Side-chain swaps in a minibinder directed at pyrin domain containing 1

The target was pyrin domain containing 1, a small helical protein. Its binding site was a stretch of helices and adjoining loops, rich in lysine and arginine, with exposed leucines and accessible backbone among the charges.

Target sequence: MGKKRDAILEALENLTTDELKKFKLKVGAVQLREGCRNIPRGALLPLDSVDLTDKLVAFYREDYAAELTAAVLLDMGMQEEATRLKGVA

Starting sequence of the 93-residue minibinder: SRLMRKIERLIRKFLRDIRGASKKEKKRLARKMVKKVKRAAEKDPSLSRAQLREVEELARDLAMSIMEIFEDGHDDLLEEVLNGHVRQVRQVL

Modelled complex:
């Protein structure tokens, strides 16, 4: 249980229902570093913020999960949230 | 690859066909396009069984993504999701 995992959870818990749906769609489609695969959408859709955070950390590990979460939030126009998350890193 | 070119053609046709279409028609066209992607993969002799299963899973996930997009009004994400699908299939092959 790391500081970055907690920061991801805080960011995702503060999303509206609509924003969380957009986040899941974007994470499922985002271009990743070489050797990484996207999490299937069927595995993301039913997850609340807690389970989504844990899935991201399990799939990508804490450091990359945080980096990826911040990148997707920034792409959604949520700069303050992305910057706050990067500040924990 | 020949499968990638066919998938890209199917996606381009889909994007043309949905212009001006109702939500109901967009969903119907999306299901039709995904069915053709699955069929194209099934007919491609160069795919291993594992590759075929992965492509079919990606096609199911694409259909779910597109249905959510049209249902919830996130149409601005459609091309991003489609481009992601193409990249993900390429990684399998």
């Amino acid at each position: 249980m790391g500081k970055k995992r907690d920061a991801i959870l805080e960011a995702l818990e503060n999303l509206t229902t609509d924003e969380l749906k957009k986040f899941k769609l974007k994470v499922g489609a985002v271009q990743l570093r070489e050797g990484c695969r996207n999490i299937p959408r069927g595995a993301l859709l039913p997850l609340d913020s807690v389970d989504l955070t844990d899935k991201l950390v399990a799939f990508y590990r804490e450091d990359y999960a945080a980096e990826l979460t911040a990148a997707v939030l920034l792409d959604m126009g949520m700069q303050e949230e992305a910057t706050r998350l990067k500040g924990v890193a | 690859s020949r499968l990638m070119r066919k998938i890209e053609r199917l996606i381009r046709k889909f994007l043309r066909d949905i212009r001006g279409a109702s939500k109901k028609e967009k969903k119907r066209l999306a299901r039709k396009m995904v069915k053709k992607v699955k069929r194209a993969a099934e007919k491609d002799p160069s795919l291993s069984r594992a590759q075929l299963r992965e492509v079919e899973e990606l096609a199911r996930d694409l259909a779910m993504s597109i249905m959510e997009i049209f249902e919830d009004g996130h149409d601005d994400l459609l091309e991003e999701v489609l481009n992601g699908h193409v990249r993900q299939v390429r990684q399998v092959l």

All structures and effects on binding described here were computed, not measured.

The binder met the site mainly through its third and fourth helices. Helix 3 faced target Lys21, Leu25, Arg37 and the segment from Pro40 to Leu45, while helix 4 lay along the segment from Lys22 to Gln31 and reached Asn38. Each round applied one or more swaps to the best design so far, called the reference, and was judged against it.

Round 1 put tyrosine in place of His74, leucine in place of Arg87 and isoleucine in place of Gln88. The bottom line was far poorer predicted binding. Binder His74, in the loop before helix 4, had hydrogen-bonded to target Asp18 and rested against Lys22. On helix 4, Arg87 had bonded to the backbone of target Ala29, and Gln88 to the Gly28 backbone and Asn38. The variant could not be placed reliably on the target. Leucine and isoleucine side chains cannot form such bonds, but the loss could not be assigned to any one swap.

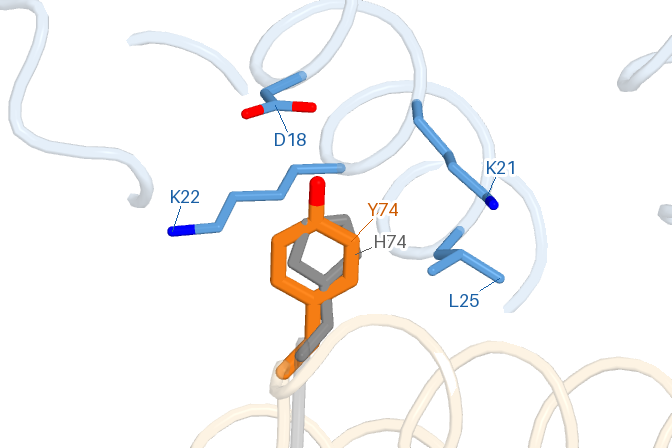
Tyrosine in place of binder His74 near target Asp18, Lys21, Lys22 and Leu25, with the old side chain gray, the new one orange and target residues blue. Throughout, dashed lines are the polar contacts of just the one model drawn; the text goes by what most predictions agree on, which may be fewer bonds.

Round 2 put isoleucine in place of Glu56 on helix 3. As a result, predicted affinity fell. Neither residue kept up a contact with the target, so the interface offered no explanation, and the starting design remained the reference.

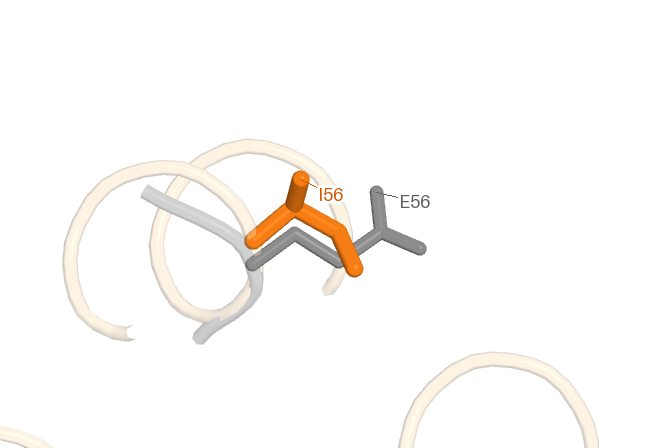
Isoleucine in place of binder Glu56, with no target residue close enough to be drawn.

In round 3, the binder with threonine in place of Gln88 was expected to bind far less avidly than the reference. No dependable bound arrangement emerged. Threonine is polar but short and branched, and probably could not span the target's Gly28 backbone and Asn38 as glutamine had.

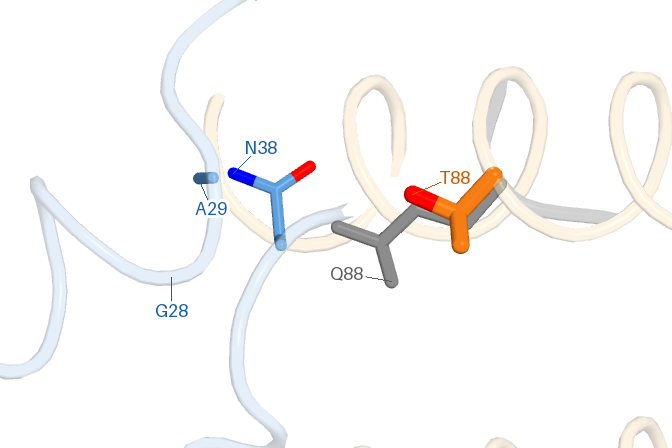
Threonine in place of binder Gln88, beside target Gly28, Ala29 and Asn38.

Round 4 set tyrosine in place of Ser65 on helix 3, and the prediction was far worse than for the reference. Serine had sat against target Arg41 and hydrogen-bonded to it, whereas the tyrosine variant had no well-defined position on the target. An aromatic ring may have been too bulky for so close an approach.

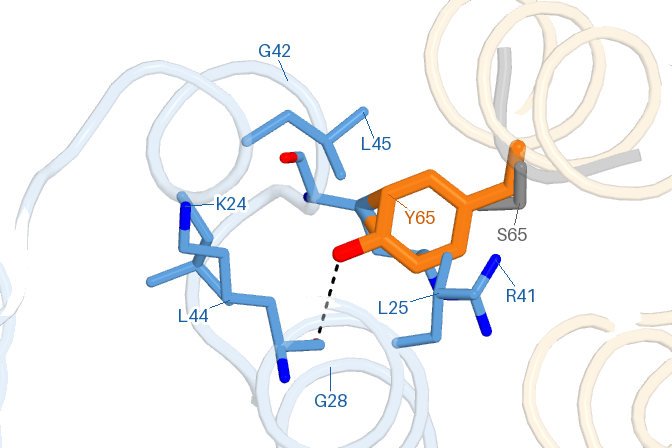
Tyrosine in place of binder Ser65, among target residues including Leu25, Arg41 and Leu45.

Round 5 compared alanine in place of Ser65 with the reference, and the computed outcome was positive for binding. Alanine still lay against target Arg41, although the hydrogen bond was gone. That bond was apparently dispensable, and a small nonpolar residue with a strong preference for helices may have suited the spot better. The Ala65 design became the reference.

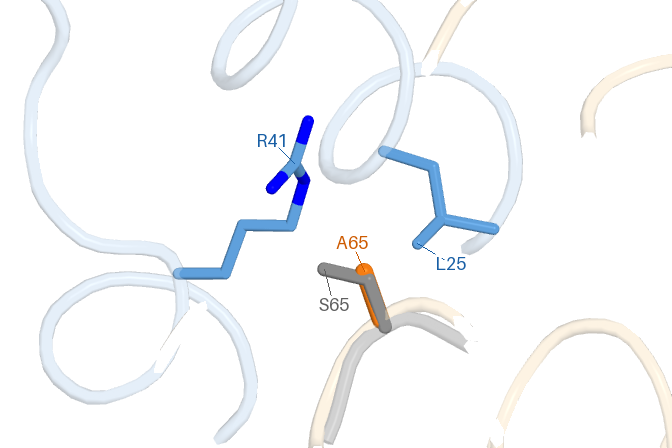
Alanine in place of binder Ser65, beside target Leu25 and Arg41.

In round 6, with leucine in place of Gln88, predicted affinity was classed as severely compromised. Leucine only grazed target Gly28 and Asn38, where glutamine had made hydrogen bonds. Because the two side chains are similar in size, the loss pointed to the missing amide group.

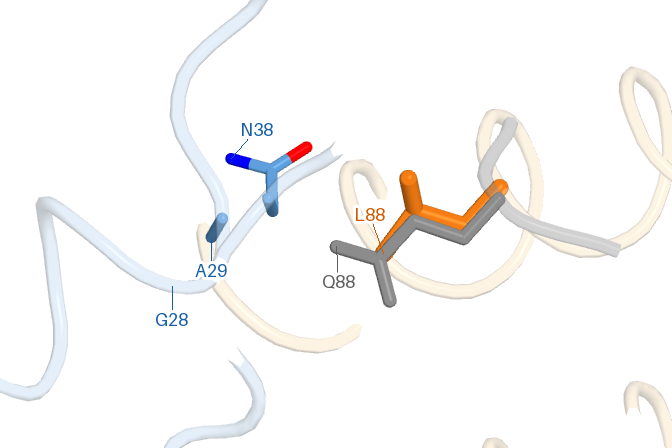
Leucine in place of binder Gln88, beside target Gly28, Ala29 and Asn38.

Round 7 put glycine in place of Ala65. On balance, predicted binding was about the same. Glycine made only glancing contact with target Leu25 and Arg41, while binder Glu68 came to rest against target Lys21. The position evidently tolerated losing its methyl group, but with no clear gain, Ala65 was kept.

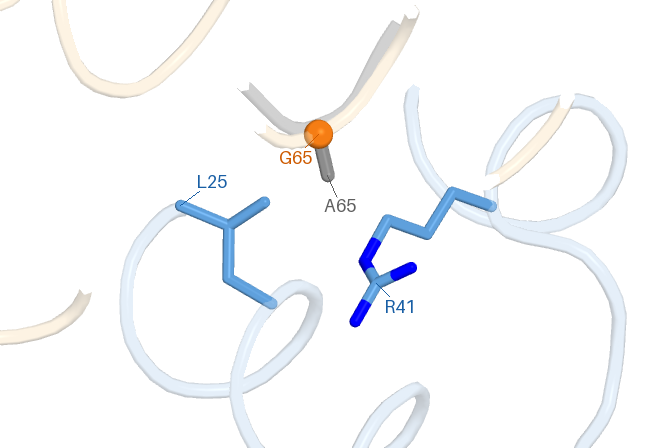
Glycine in place of binder Ala65, beside target Leu25 and Arg41.

Round 8 introduced tryptophan in place of Gln88, and much predicted affinity was lost as a result. The ring pressed against target Gly28, Asn38 and Arg41 and kept a hydrogen bond to Asn38, but the bond to the Gly28 backbone disappeared. Broader contact seemingly could not make up for that specific polar link.

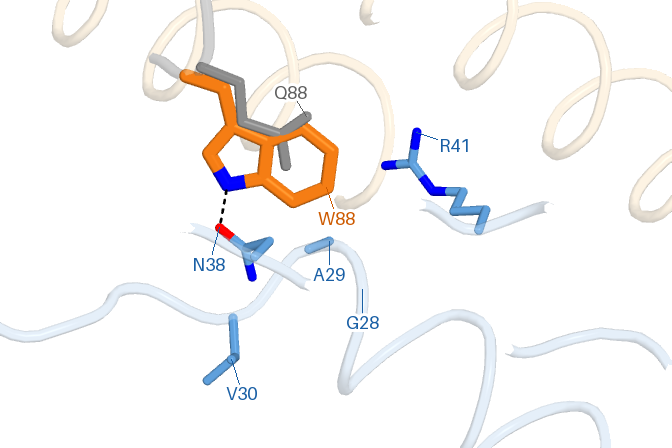
Tryptophan in place of binder Gln88, among target residues including Gly28, Asn38 and Arg41.

In round 9, the binder with asparagine in place of Gln88 was expected to hold the target much less tightly than the reference. Asparagine carries the same amide on a chain one carbon shorter. It still bonded to target Asn38 but no longer to the Gly28 backbone, which suggested that reach mattered here as well as chemistry.

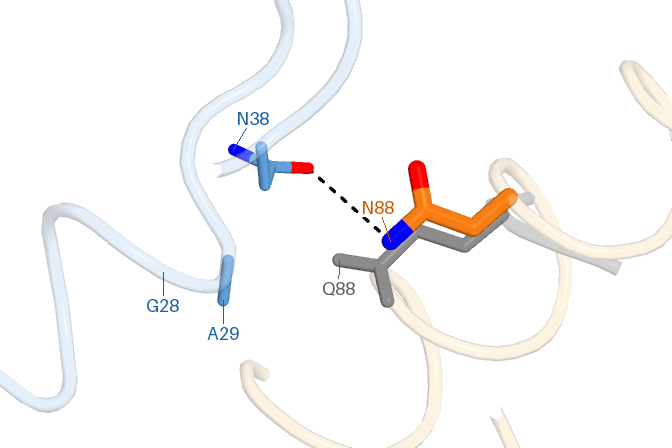
Asparagine in place of binder Gln88, beside target Gly28, Ala29 and Asn38.

Round 10 tested isoleucine in place of Arg87, and modelled binding came out far worse than the reference. Arginine had hydrogen-bonded to the backbone of target Ala29 and leaned on Gln31. The variant yielded no trustworthy complex, plausibly because a shorter hydrocarbon side chain could not tie helix 4 to that backbone.

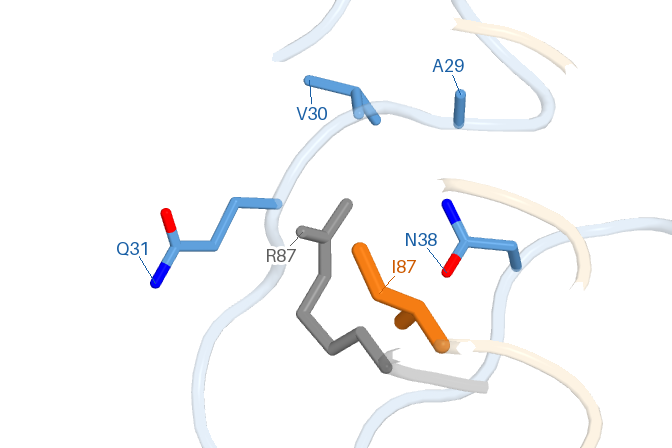
Isoleucine in place of binder Arg87, near target Ala29, Val30, Gln31 and Asn38.

Round 11 compared valine in place of Glu68, on helix 3, with the reference, and the computed outcome favored binding. Glu68 had formed salt bridges with target Lys21 and Arg41 in the starting design, but in the Ala65 reference it merely brushed Lys21 and Leu25. Valine nestled against both. A leucine and the hydrocarbon stem of a lysine offer a nonpolar surface, which probably suited valine better than an unpaired charge. Val68 was carried forward with Ala65.

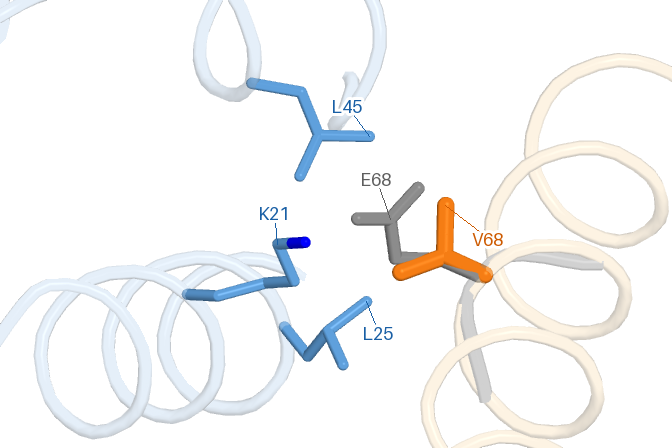
Valine in place of binder Glu68, near target Lys21, Leu25 and Leu45.

Round 12 combined aspartate in place of Glu54, isoleucine in place of Met64 and leucine in place of Ile66, all on helix 3. Predicted affinity was classed as improved. Asp54 formed a salt bridge with target Arg37, a pairing that Glu54 had made at the start but did not sustain in the reference. Ile64 only skimmed target Gly42 and Leu45, against which methionine had packed, and position 66 had no lasting target contact before or after. The salt bridge was a plausible contributor, although no swap was tested alone. All three entered the reference.

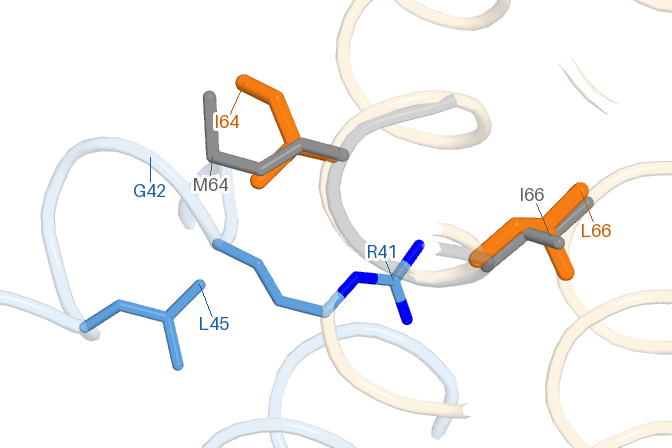
Isoleucine in place of binder Met64 and leucine in place of Ile66, with target Arg41, Gly42 and Leu45.

Round 13 put leucine in place of Asp61 on helix 3. The upshot was far poorer predicted binding. Aspartate had lain against target Pro40 and Arg41, hydrogen-bonded to the backbone of Arg41 and Gly42, and formed a salt bridge with Arg41. A carboxylate is well suited to the free backbone NH groups at the start of a helix. Leucine could supply none of these polar interactions, which probably explained why its binding mode was left uncertain.

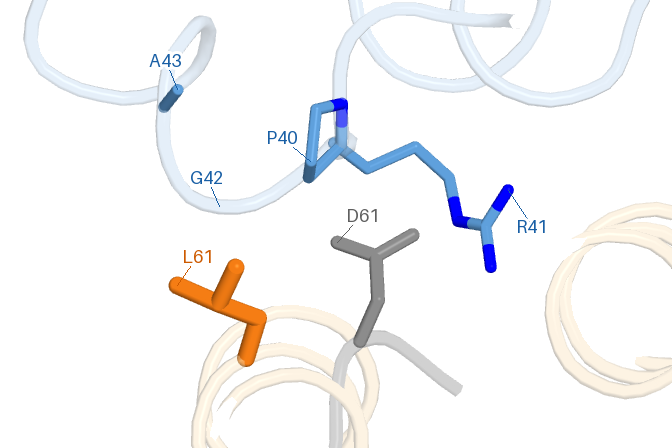
Leucine in place of binder Asp61, beside target Pro40, Arg41, Gly42 and Ala43.

Round 14 put methionine in place of Val68, with the result that predicted affinity declined. Methionine touched target Leu25 and Leu45 rather than Lys21 and Leu25. Binder Ile64 and Ile69 gained contact with target Arg41 and Leu25, respectively, but binder Asp61 lost its bond to the Gly42 backbone, and Leu77 and Glu80 no longer packed against target Lys26. The longer side chain may have shifted how both helices sat. Val68 stayed.

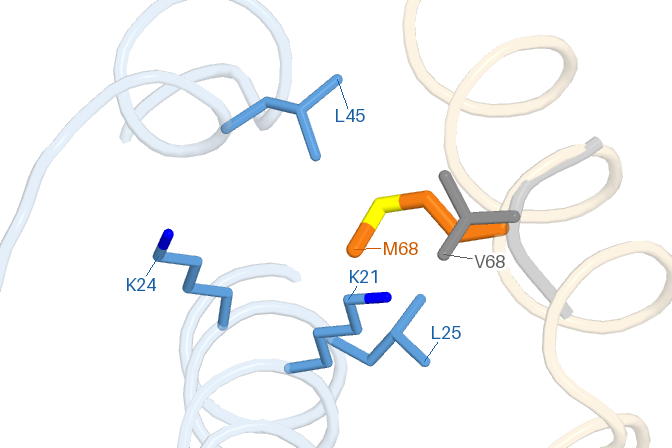
Methionine in place of binder Val68, near target Lys21, Lys24, Leu25 and Leu45.

In round 15, the binder with proline in place of Glu80, on helix 4, was expected to bind less avidly than the reference. Glutamate had formed a salt bridge with target Lys26, despite lying near the like charge of target Asp75, while proline scarcely reached Ala29. Binder Val81 gained contact with target Arg41, but binder His74 lost contact with Leu25, and Arg87 lost a bond it had acquired to the target's Val30 backbone. Both the missing salt bridge and proline's tendency to distort helices could have contributed.

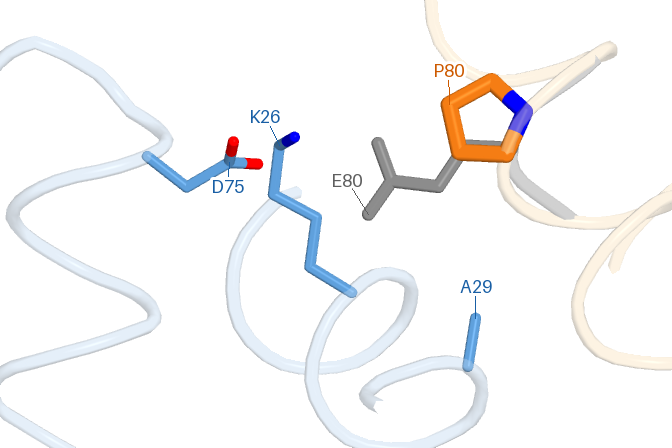
Proline in place of binder Glu80, near target Lys26, Ala29 and Asp75.

Round 16 combined tyrosine in place of Ala65, aspartate in place of Leu77 and serine in place of Arg87. Against the reference, the prediction was far worse, and the complex could not be modelled with confidence. Ala65 had adjoined target Arg41, Leu77 on helix 4 had sat among target Lys22, Leu25 and Lys26, and Arg87 had bonded to the backbone of Ala29 and Val30. Crowding, lost nonpolar contact and lost hydrogen bonds were all possible causes that this round could not separate.

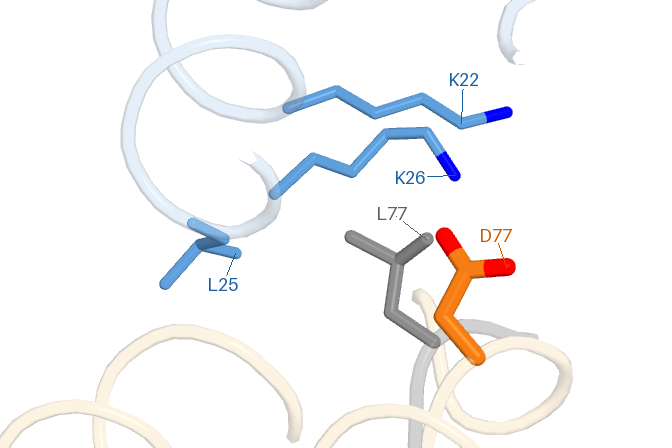
Aspartate in place of binder Leu77, with the variant laid onto the earlier design's pose beside target Lys22, Leu25 and Lys26.

Round 17 changed helix 4, with leucine in place of Asp76, isoleucine in place of Glu80 and isoleucine in place of Gly84. Predicted affinity was classed as heavily compromised, and no convincing placement was found. The swaps removed the acidic partners of target Lys22 and Lys26 and added bulk where glycine had lightly touched Ala29. Either kind of change might have been responsible.

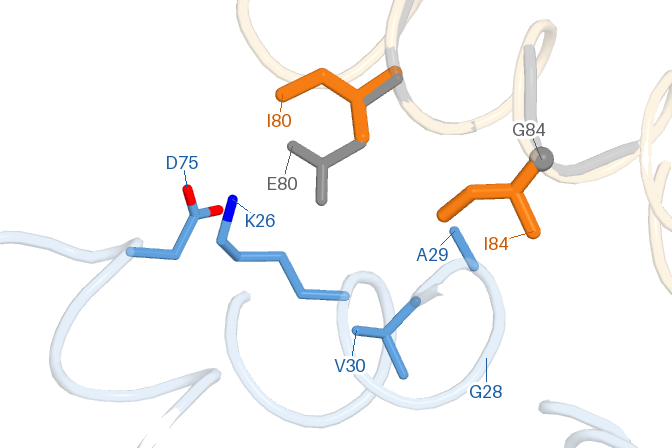
Isoleucines in place of binder Glu80 and Gly84, with the variant laid onto the earlier design's pose near target residues including Lys26, Ala29 and Asp75.

Round 18 compared tyrosine in place of Ala65, on its own, with the reference, and the computed outcome was strongly negative for binding. Alanine had fitted against target Arg41, whereas tyrosine again left the bound arrangement unresolved. This swap alone could thus produce a large loss, so round 16 said little about its other two. The tolerance of glycine, alanine and serine here pointed to a limit on size.

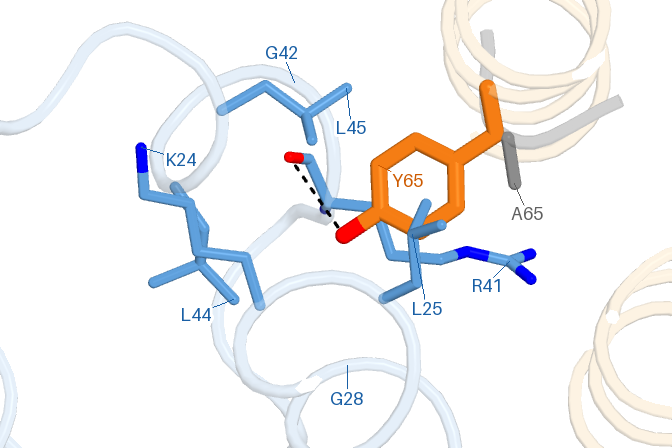
Tyrosine in place of binder Ala65, among target residues including Leu25, Arg41 and Leu45.

Round 19 put glutamine in place of Leu62 on helix 3. The bottom line was essentially unchanged predicted binding. Leucine had made no persistent target contact. Glutamine hydrogen-bonded to target Arg41, but binder Arg87 lost its bond to the Val30 backbone. The two changes may have offset each other, and Leu62 was retained.

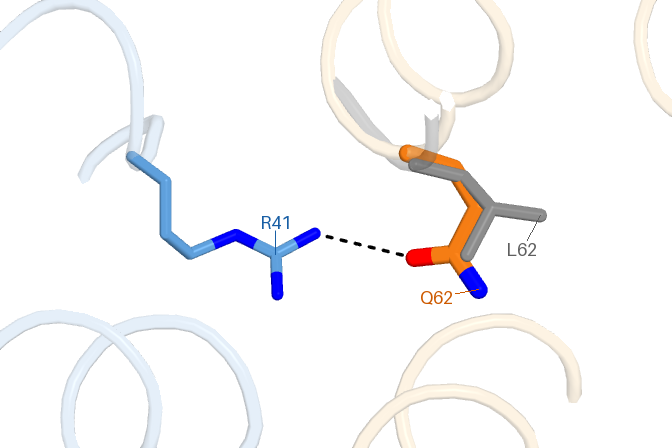
Glutamine in place of binder Leu62, beside target Arg41.

The best design overall was the reference established in round 12. It differed from the start by Asp54, Ile64, Ala65, Leu66 and Val68, all on helix 3, and was predicted to bind far better, with a confidently modelled interface.

Final sequence: SRLMRKIERLIRKFLRDIRGASKKEKKRLARKMVKKVKRAAEKDPSLSRAQLRDVEELARDLAIALMVIFEDGHDDLLEEVLNGHVRQVRQVL

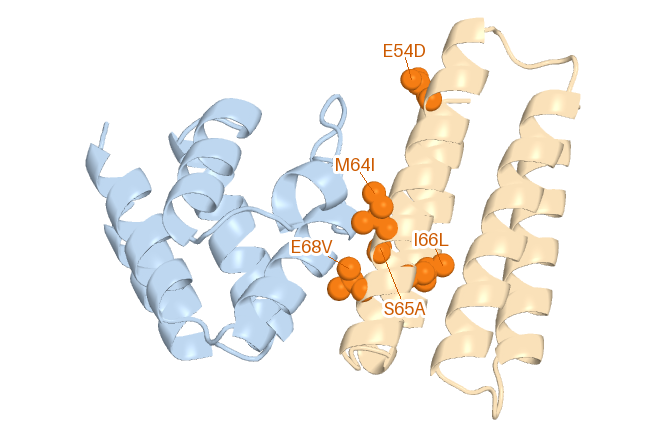
The whole final complex, with the target pale blue, the binder pale orange and the side chains that differ from the start shown as orange spheres.

Taken together, the predictions favored a binder that met this target's basic residues with acidic ones and its exposed backbone with well-placed hydrogen bonds. Binder Asp61 did both at target Arg41 and Gly42. Asp54, Asp72, Asp76 and Glu80 paired with target Arg37, Lys21, Lys22 and Lys26, respectively, although the worth of each bridge was not isolated. On helix 4, the predictions favored arginine at 87 for the backbone of target Ala29 and Val30, and glutamine at 88 to link Gly28 and Asn38.

Between these polar anchors, the favored side chains were compact and nonpolar: alanine at 65 against target Arg41, with glycine about as good, and valine at 68 against Lys21 and Leu25, alongside the retained Leu77. The changes to avoid, by these predictions, were a bulky ring at 65, a longer chain at 68, proline at 80, and hydrocarbon side chains at 61, 87 or 88. At position 88, even polar substitutes that were shorter or larger than glutamine fared far worse.